The target is a GatB/YqeY domain-containing protein from the Terrabacteria group.

Target sequence: MEKAEQEIKILNEFLPQQLSAEELRVLVQEAVQESGASSMAEIGKVMGALMPKIRGRADGKQANQIVRELLGAE

Starting nanobody, numbered sequentially along the chain: QVQLVESGGGPVEAGGSLRLSCAASGRTPLIVEMAWFRQAPGKEREFLSVLKVVVNRTSIADSVKGRFTMSRDPAKITVYLQMNGLKPEDTAVYYCAATRTVDGRLLRSEKDYEDWGQGTQVTVSS

Folding the sequences together gives this model.
Amino acid sequence: MEKAEQEIKILNEFLPQQLSAEELRVLVQEAVQESGASSMAEIGKVMGALMPKIRGRADGKQANQIVRELLGAE
Amino acid sequence: QVQLVESGGGPVEAGGSLRLSCAASGRTPLIVEMAWFRQAPGKEREFLSVLKVVVNRTSIADSVKGRFTMSRDPAKITVYLQMNGLKPEDTAVYYCAATRTVDGRLLRSEKDYEDWGQGTQVTVSS
């Protein structure tokens, strides 16, 4: 995904307070547990539970990557 | 940082059973995997079992499958190793380990773990 770094910087200035890496990890872990997901086949329900909690406060791609790693490669 | 404290070791006769516990404290919400290892005198540290904490998935080493079982307290970050049918060759220091690093693999190497307990001695007499 190609984005102008300047545009990303400007957008970040307008966003609400960003989650720390630790805070994001905790929210992701909670979303996995709440959804009952245990494998990659169930990633959609995890993301559905997670995205409302992090929208505007964290990078969705970063969150998705953490979810994938928690569910495991099997 | 995370602190790990093992307990439940001690002397036991061959054929007997022990249940080891490992209590975690500190930054425990970040723990993603916990494992049991053991080290007999003069040997390398041997992987025994691992728990992927968030999805509650366990794996156990072939060498102890059928005799050892890993489990956790659902209310807190405490893991257990139930050891049945103990043999003199199970004599070792048993270690609890944890990592806060998210990785998609089941982590079986001691290099994969950042946090270690001091160990608890298990001595199986014939």

All structures here are computer models of target and binder together, so every outcome is a prediction, not a measurement.

## Round 1: Pro29 and Lys52

The starting design, our first parent, has no reliable modelled position on the target. Two binder swaps come together: proline 29 to valine in CDR1 and lysine 52 to leucine in CDR2. Predicted affinity is lower, and the parent stays. The variant is also unplaced, so contacts cannot explain the difference.

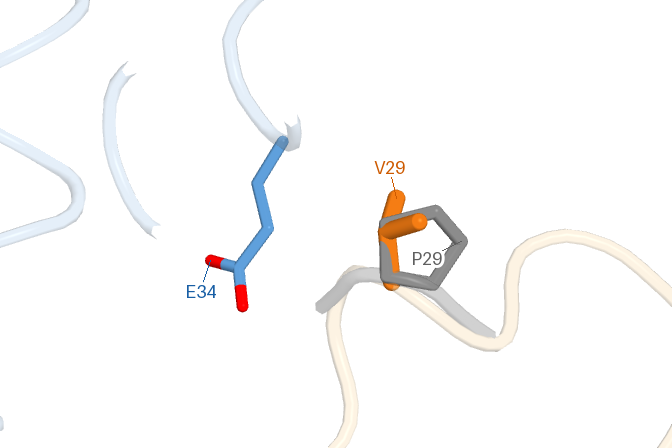
Proline 29 to valine near target Glu34, with the old binder laid onto the new pose, the old side chain gray, the new one orange and target residues blue. Throughout, dashed lines are the polar contacts of just the one model drawn; the text goes by what most predictions agree on, which may be fewer bonds.

## Round 2: Arg100

Arginine 100 to glycine removes a CDR3 side chain with no established partner. The result is a predicted loss. Glycine may loosen the loop, but the docking remains too uncertain to tell.

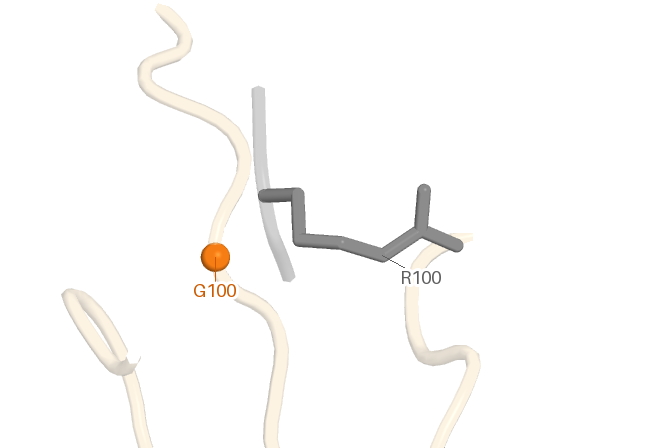
Arginine 100 to glycine, with no target residue close enough to draw.

## Round 3: Val102

Also in CDR3, and likewise without known contacts, valine 102 goes to arginine. This is inferior by the score. The long, charged side chain brings no dependable interface to interpret.

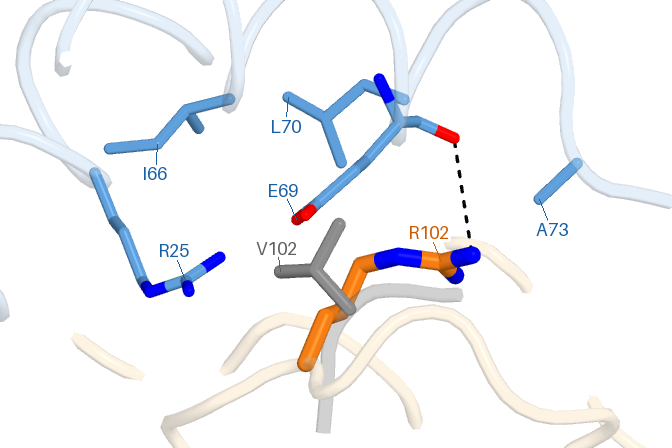
Valine 102 to arginine, with target Arg25, Ile66, Glu69, Leu70 and Ala73.

## Round 4: Val54

Valine 54 to proline alters a CDR2 residue whose partners are undefined. The swap is predicted to improve binding, and the variant becomes the parent. The binder now has a credible position, with Pro54 resting against target Gln29 and Val32. Proline's ring restricts the backbone, and may hold the loop in a shape that suits this helix.

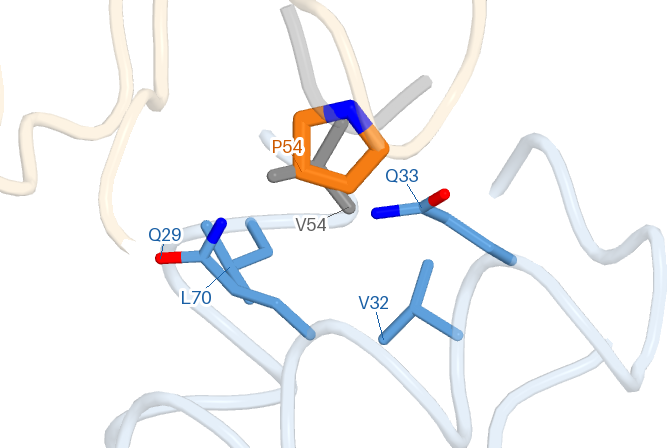
Valine 54 to proline, with target Gln29, Val32, Gln33 and Leu70.

## Round 5: Val32

The binder's own Val32, in CDR1, grazes target Arg25, Gln29 and Leu70. With valine 32 to phenylalanine, predicted binding is weaker. The model no longer places the binder reliably, suggesting that light contact need not mean room for a ring.

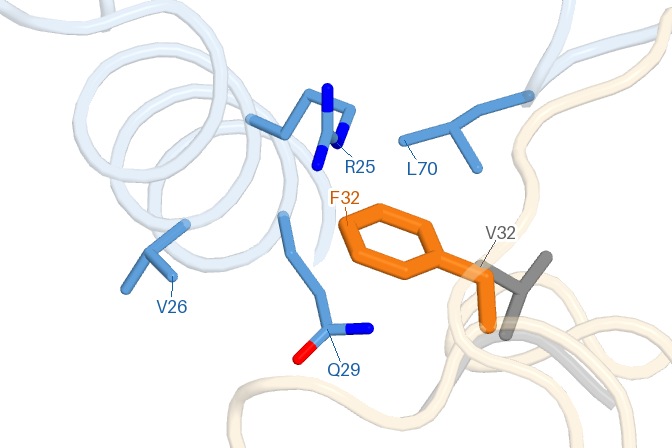
Binder valine 32 to phenylalanine, with target Arg25, Val26, Gln29 and Leu70.

## Round 6: Ile31 and Leu106

Isoleucine 31 to leucine is paired with leucine 106 to aspartate. Ile31 hydrogen-bonds through its backbone to target Gln29, while Leu106 in CDR3 has no lasting partner. The pair gives a predicted loss, and the docking becomes uncertain. Altered branching in CDR1 or the new charge in CDR3 could be responsible.

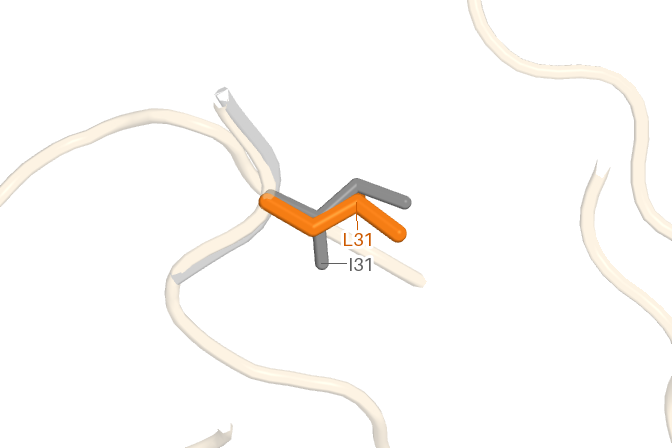
Isoleucine 31 to leucine, with no target residue near enough to show.

## Round 7: Pro29 and Arg57

The swaps are proline 29 to serine and arginine 57 to asparagine. Pro29 lies against target Val26, and its backbone bonds to target Gln29. Arg57, in CDR2, hydrogen-bonds to the backbone of target Ser38 and Leu71 and leans on Glu74. Predicted affinity is much lower, and no trustworthy pose remains. Serine lacks proline's rigidity and asparagine lacks arginine's reach, so either could matter.

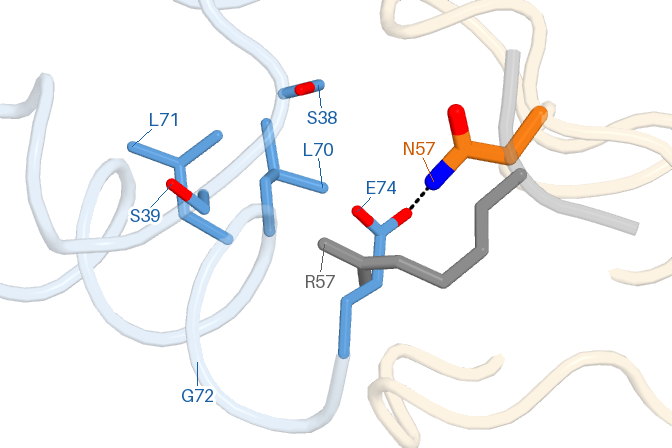
Arginine 57 to asparagine, with target Ser38, Ser39, Leu70, Leu71, Gly72 and Glu74.

## Round 8: Val32

Binder valine 32 to tyrosine changes the residue that brushes target Arg25, Gln29 and Leu70. The variant is far inferior by the score and has no settled placement. Taken with phenylalanine, this suggests the space is too tight for an aromatic side chain.

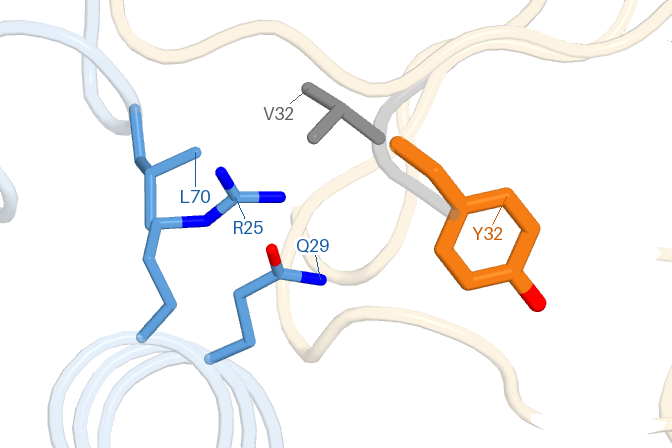
Binder valine 32 to tyrosine, laid onto the parent's pose, with target Arg25, Gln29 and Leu70.

## Round 9: Pro54

Proline 54 to leucine replaces the ring resting on target Gln29 and Val32. A large predicted loss follows, and the binding position is again in doubt. Neither valine nor leucine matches proline, so backbone shape probably counts for more here than hydrophobicity.

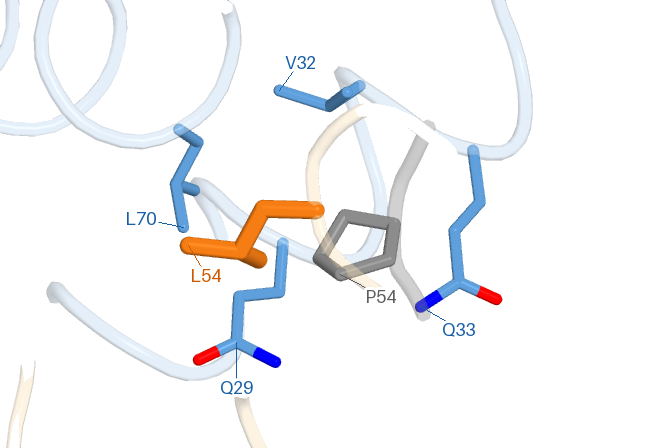
Proline 54 to leucine, laid onto the parent's pose, with target Gln29, Val32, Gln33 and Leu70.

## Round 10: Ile31 and Arg100

Isoleucine 31 to glutamate comes with arginine 100 to serine. The old residues hydrogen-bond through their backbones to target Gln29 and Arg25, respectively. Predicted binding is much weaker, with no convincing docking. Both new residues could make such bonds in principle, so one or both original side chains may help position the loops.

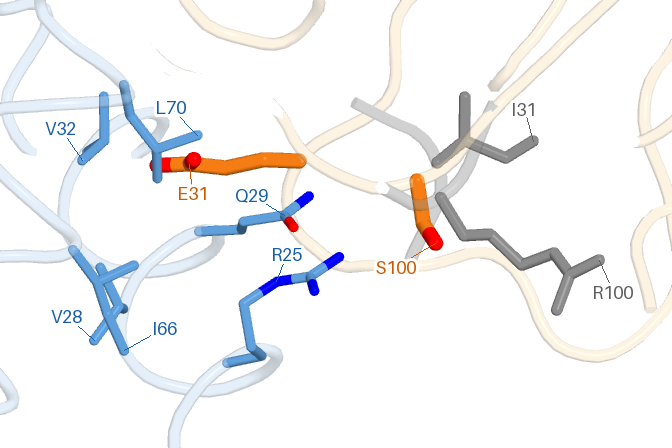
Isoleucine 31 to glutamate and arginine 100 to serine, laid onto the parent's pose, with target Arg25, Val28, Gln29, Val32, Ile66 and Leu70.

## Round 11: Gly104 and Leu106

CDR3 takes two swaps, glycine 104 to aspartate and leucine 106 to arginine. Gly104 skims target Glu69, Gly72 and Ala73, and Leu106 has no consistent contact. Together they are predicted to impair binding. Asp104 only brushes Glu69 and Gly72, and Arg106 finds no stable partner. Binder Val32 gains packing on target Leu70, and Lys52 a bond to that residue's backbone, but repulsion between Asp104 and Glu69 may outweigh both.

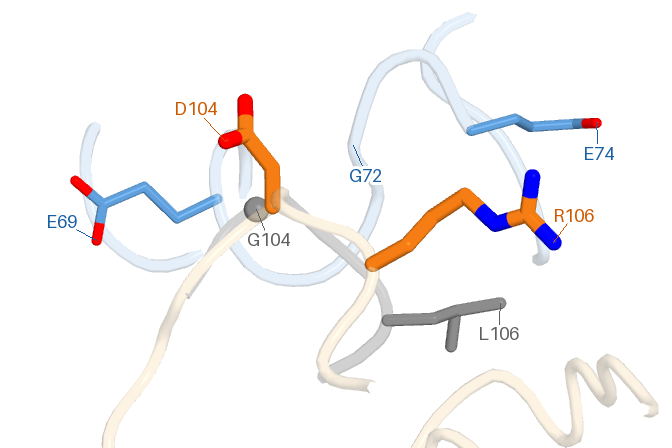
Glycine 104 to aspartate and leucine 106 to arginine, with target Glu69, Gly72 and Glu74.

## Round 12: Leu30

Leu30 in CDR1 nestles against target Glu22 and Val26, its backbone bonded to Arg25. On changing leucine 30 to aspartate, predicted affinity is far lower and the placement becomes unreliable. Aspartate probably covers Val26 poorly, and it brings a like charge toward Glu22.

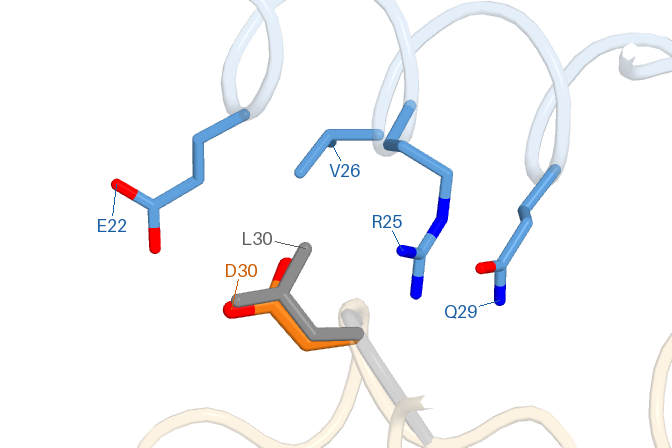
Leucine 30 to aspartate, laid onto the parent's pose, with target Glu22, Arg25, Val26 and Gln29.

## Round 13: Leu30

Leucine 30 to asparagine puts a neutral amide where leucine meets target Glu22 and Val26. This too is a large predicted loss, without a dependable pose. Charge alone therefore seems not to explain the aspartate result, since both swaps give up leucine's nonpolar surface.

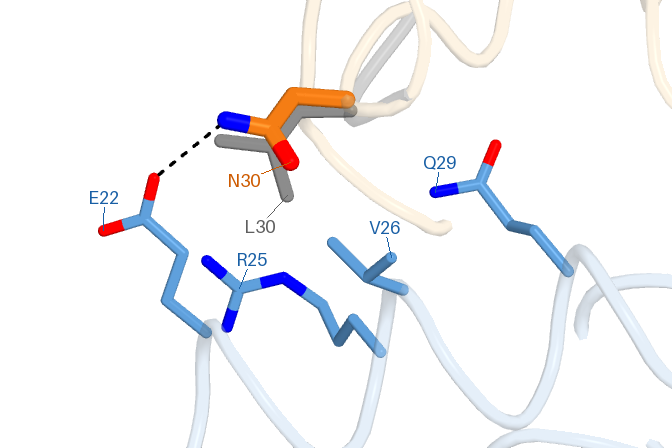
Leucine 30 to asparagine, with target Glu22, Arg25, Val26 and Gln29.

## Round 14: Arg57

Arginine 57 to proline replaces the residue that bonds to the backbone of target Ser38 and Leu71 and touches Glu74. The swap is predicted to impair binding severely, leaving the docking unresolved. Like asparagine, proline is short and uncharged, and it may also distort the binder's backbone.

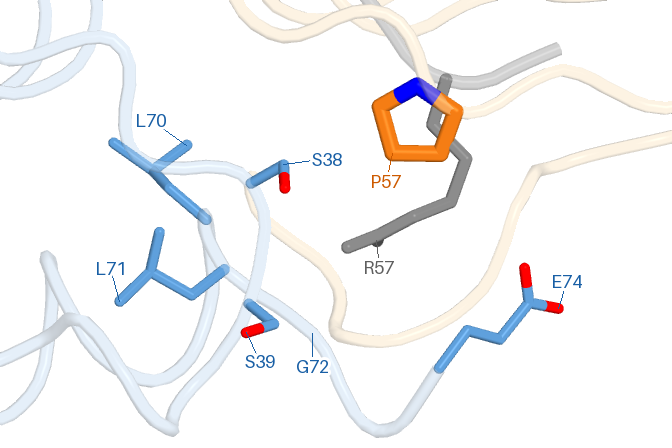
Arginine 57 to proline, laid onto the parent's pose, with target Ser38, Ser39, Leu70, Leu71, Gly72 and Glu74.

## Round 15: Lys52

Lysine 52 to leucine now comes alone. Lys52 lies along target Leu70 and hydrogen-bonds to the backbone of Glu69. Predicted binding is far weaker, and the model cannot settle on a position. Leucine has no amino group to offer the carbonyls at the end of this target helix, which likely explains the loss.

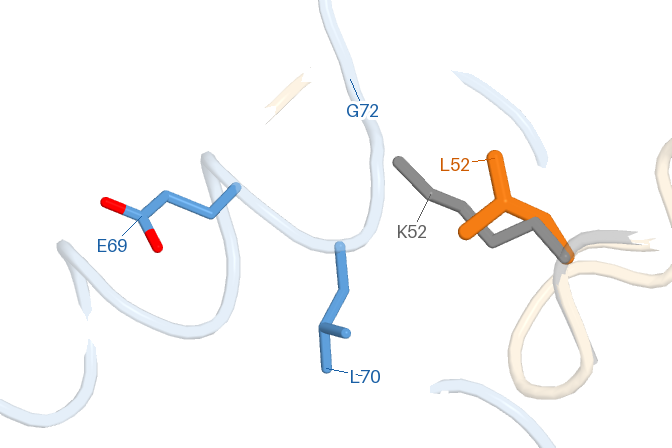
Lysine 52 to leucine, laid onto the parent's pose, with target Glu69, Leu70 and Gly72.

## Round 16: Asp103

Aspartate 103 to serine changes a CDR3 residue in slight contact with target Glu69. The variant is far superior by the score and becomes the parent. Ser103 still only grazes Glu69, but Lys52 gains a bond to the backbone of target Leu70, Arg57 gains one to that of Gly72, and Leu106 packs against Glu74. Removing a negative charge beside Glu69 plausibly lets the surrounding loops settle closer.

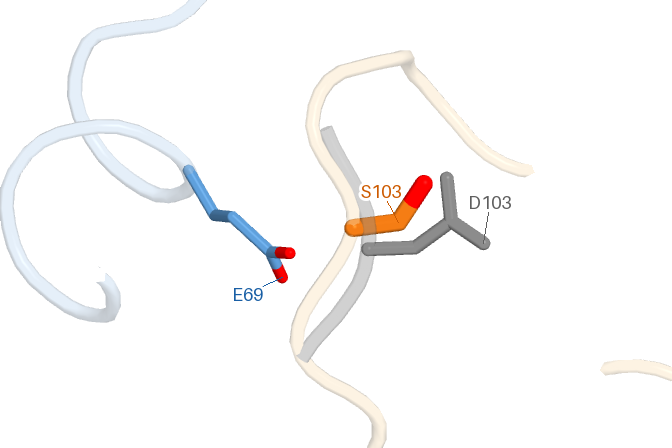
Aspartate 103 to serine, with target Glu69.

## Round 17: Val55 and Gly104

Valine 55 to isoleucine accompanies glycine 104 to arginine. Val55, in CDR2, sits against target Ser38 and Leu71, while Gly104 lightly touches Glu69 and the tail from Gly72 to Glu74. The result is a predicted gain, and both swaps enter the parent.

Ile55 keeps valine's partners, while Arg104 packs against Glu69 and forms a backbone-to-backbone bond with Ala73. Lys52 picks up a bond to the Gly72 backbone. Arg57 now rests on Ala73 but loses its bonds to Leu71 and Gly72, and Leu106 leaves Glu74. Fuller packing at position 55 or positive charge near Glu69 could help, but neither swap is tested alone.

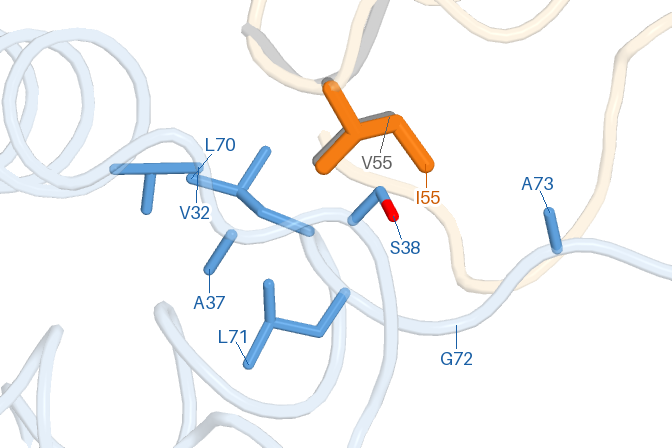
Valine 55 to isoleucine, with target Val32, Ala37, Ser38, Leu70, Leu71, Gly72 and Ala73.

## Round 18: Arg27 and Leu30

In CDR1, arginine 27 to asparagine joins leucine 30 to tyrosine. Arg27 forms a salt bridge with target Glu22, and Leu30 contacts Glu22, Val26 and Arg25. Predicted affinity is much lower. Asn27 has no lasting partner, and Tyr30 keeps the packing but loses the backbone bond to Arg25. That target residue also loses its bond from Arg100, while Arg57 and Arg105 come away from target Ala73 and Glu74. The missing salt bridge, the bulkier ring or both may shift the binder.

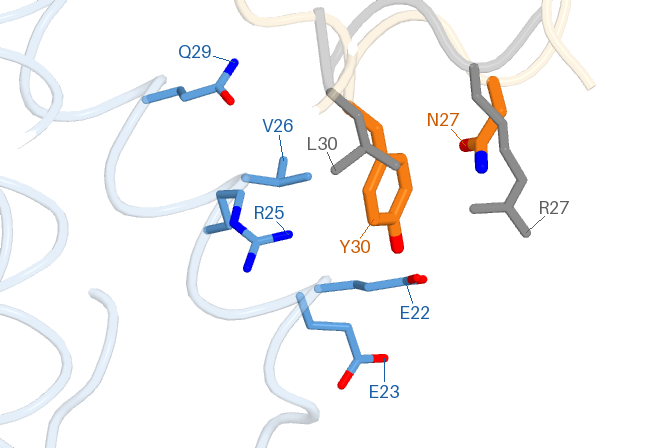
Leucine 30 to tyrosine and arginine 27 to asparagine, with target Glu22, Glu23, Arg25, Val26 and Gln29.

## Round 19: Pro54 and Ile55

Proline 54 to alanine and isoleucine 55 to tyrosine change the residues touching target Gln29 and Val32, and Ser38 and Leu71, respectively. The predicted loss is large, and no reliable docking survives. Alanine gives up proline's constraint and tyrosine may crowd its site, though their effects cannot be separated.

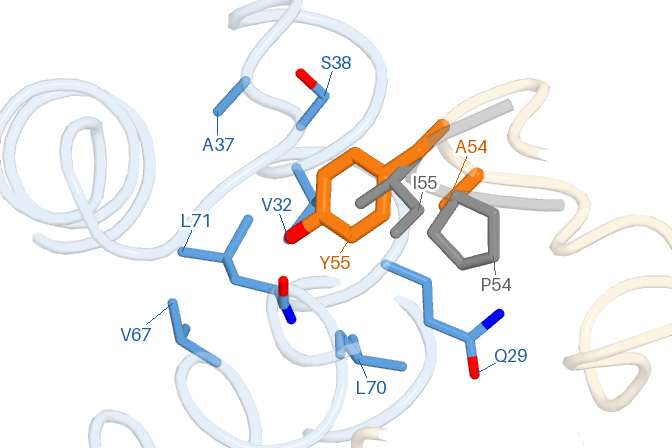
Isoleucine 55 to tyrosine and proline 54 to alanine, laid onto the parent's pose, with target Gln29, Val32, Ala37, Ser38, Val67, Leu70 and Leu71.

## What the predictions favor

The best design comes from round 17 and carries Pro54, Ile55, Ser103 and Arg104. It is far superior to the start by the score, and its interface is modelled with confidence.

Final sequence: QVQLVESGGGPVEAGGSLRLSCAASGRTPLIVEMAWFRQAPGKEREFLSVLKVPINRTSIADSVKGRFTMSRDPAKITVYLQMNGLKPEDTAVYYCAATRTVSRRLLRSEKDYEDWGQGTQVTVSS

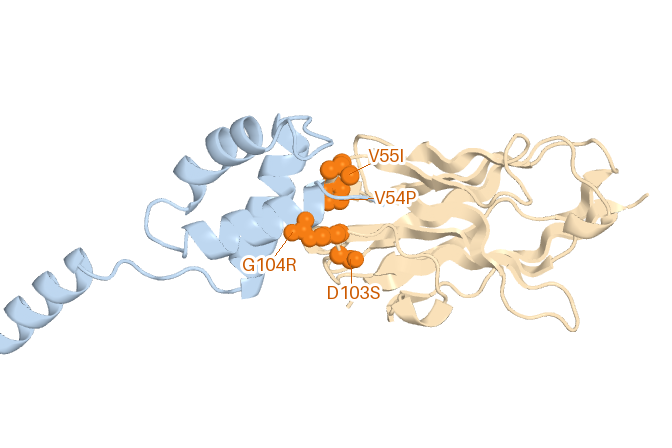
The whole final complex, with the target pale blue, the binder pale orange and side chains that differ from the start as orange spheres.

Along the target helix from Glu22 to Val32, the predictions favor binder Arg27 opposite Glu22, nonpolar Pro29 and Leu30 over Val26, and rigid Pro54 against Gln29 and Val32. The backbones of binder residues 29 to 31 and 100 hydrogen-bond to target Gln29 and Arg25, so loop shape probably matters as much as side-chain chemistry.

Around the target's C-terminal end, they favor long, positive hydrogen-bond donors: Lys52 for the backbone of Glu69, Leu70 and Gly72, and Arg57 for that of Ser38. Branched, nonpolar Ile55 meets target Ser38 and Leu71, while Val102 lies against Arg25, Glu69 and Leu70. Near Glu69 and the tail, the preferred CDR3 has a neutral Ser103 and a positive Arg104, with Arg105 on Glu74 and Leu106 on Ala73.

The predictions argue against acidic residues near target Glu69, aromatic rings at binder position 32, small polar residues at 30, and giving up Pro54, Lys52 or Arg57.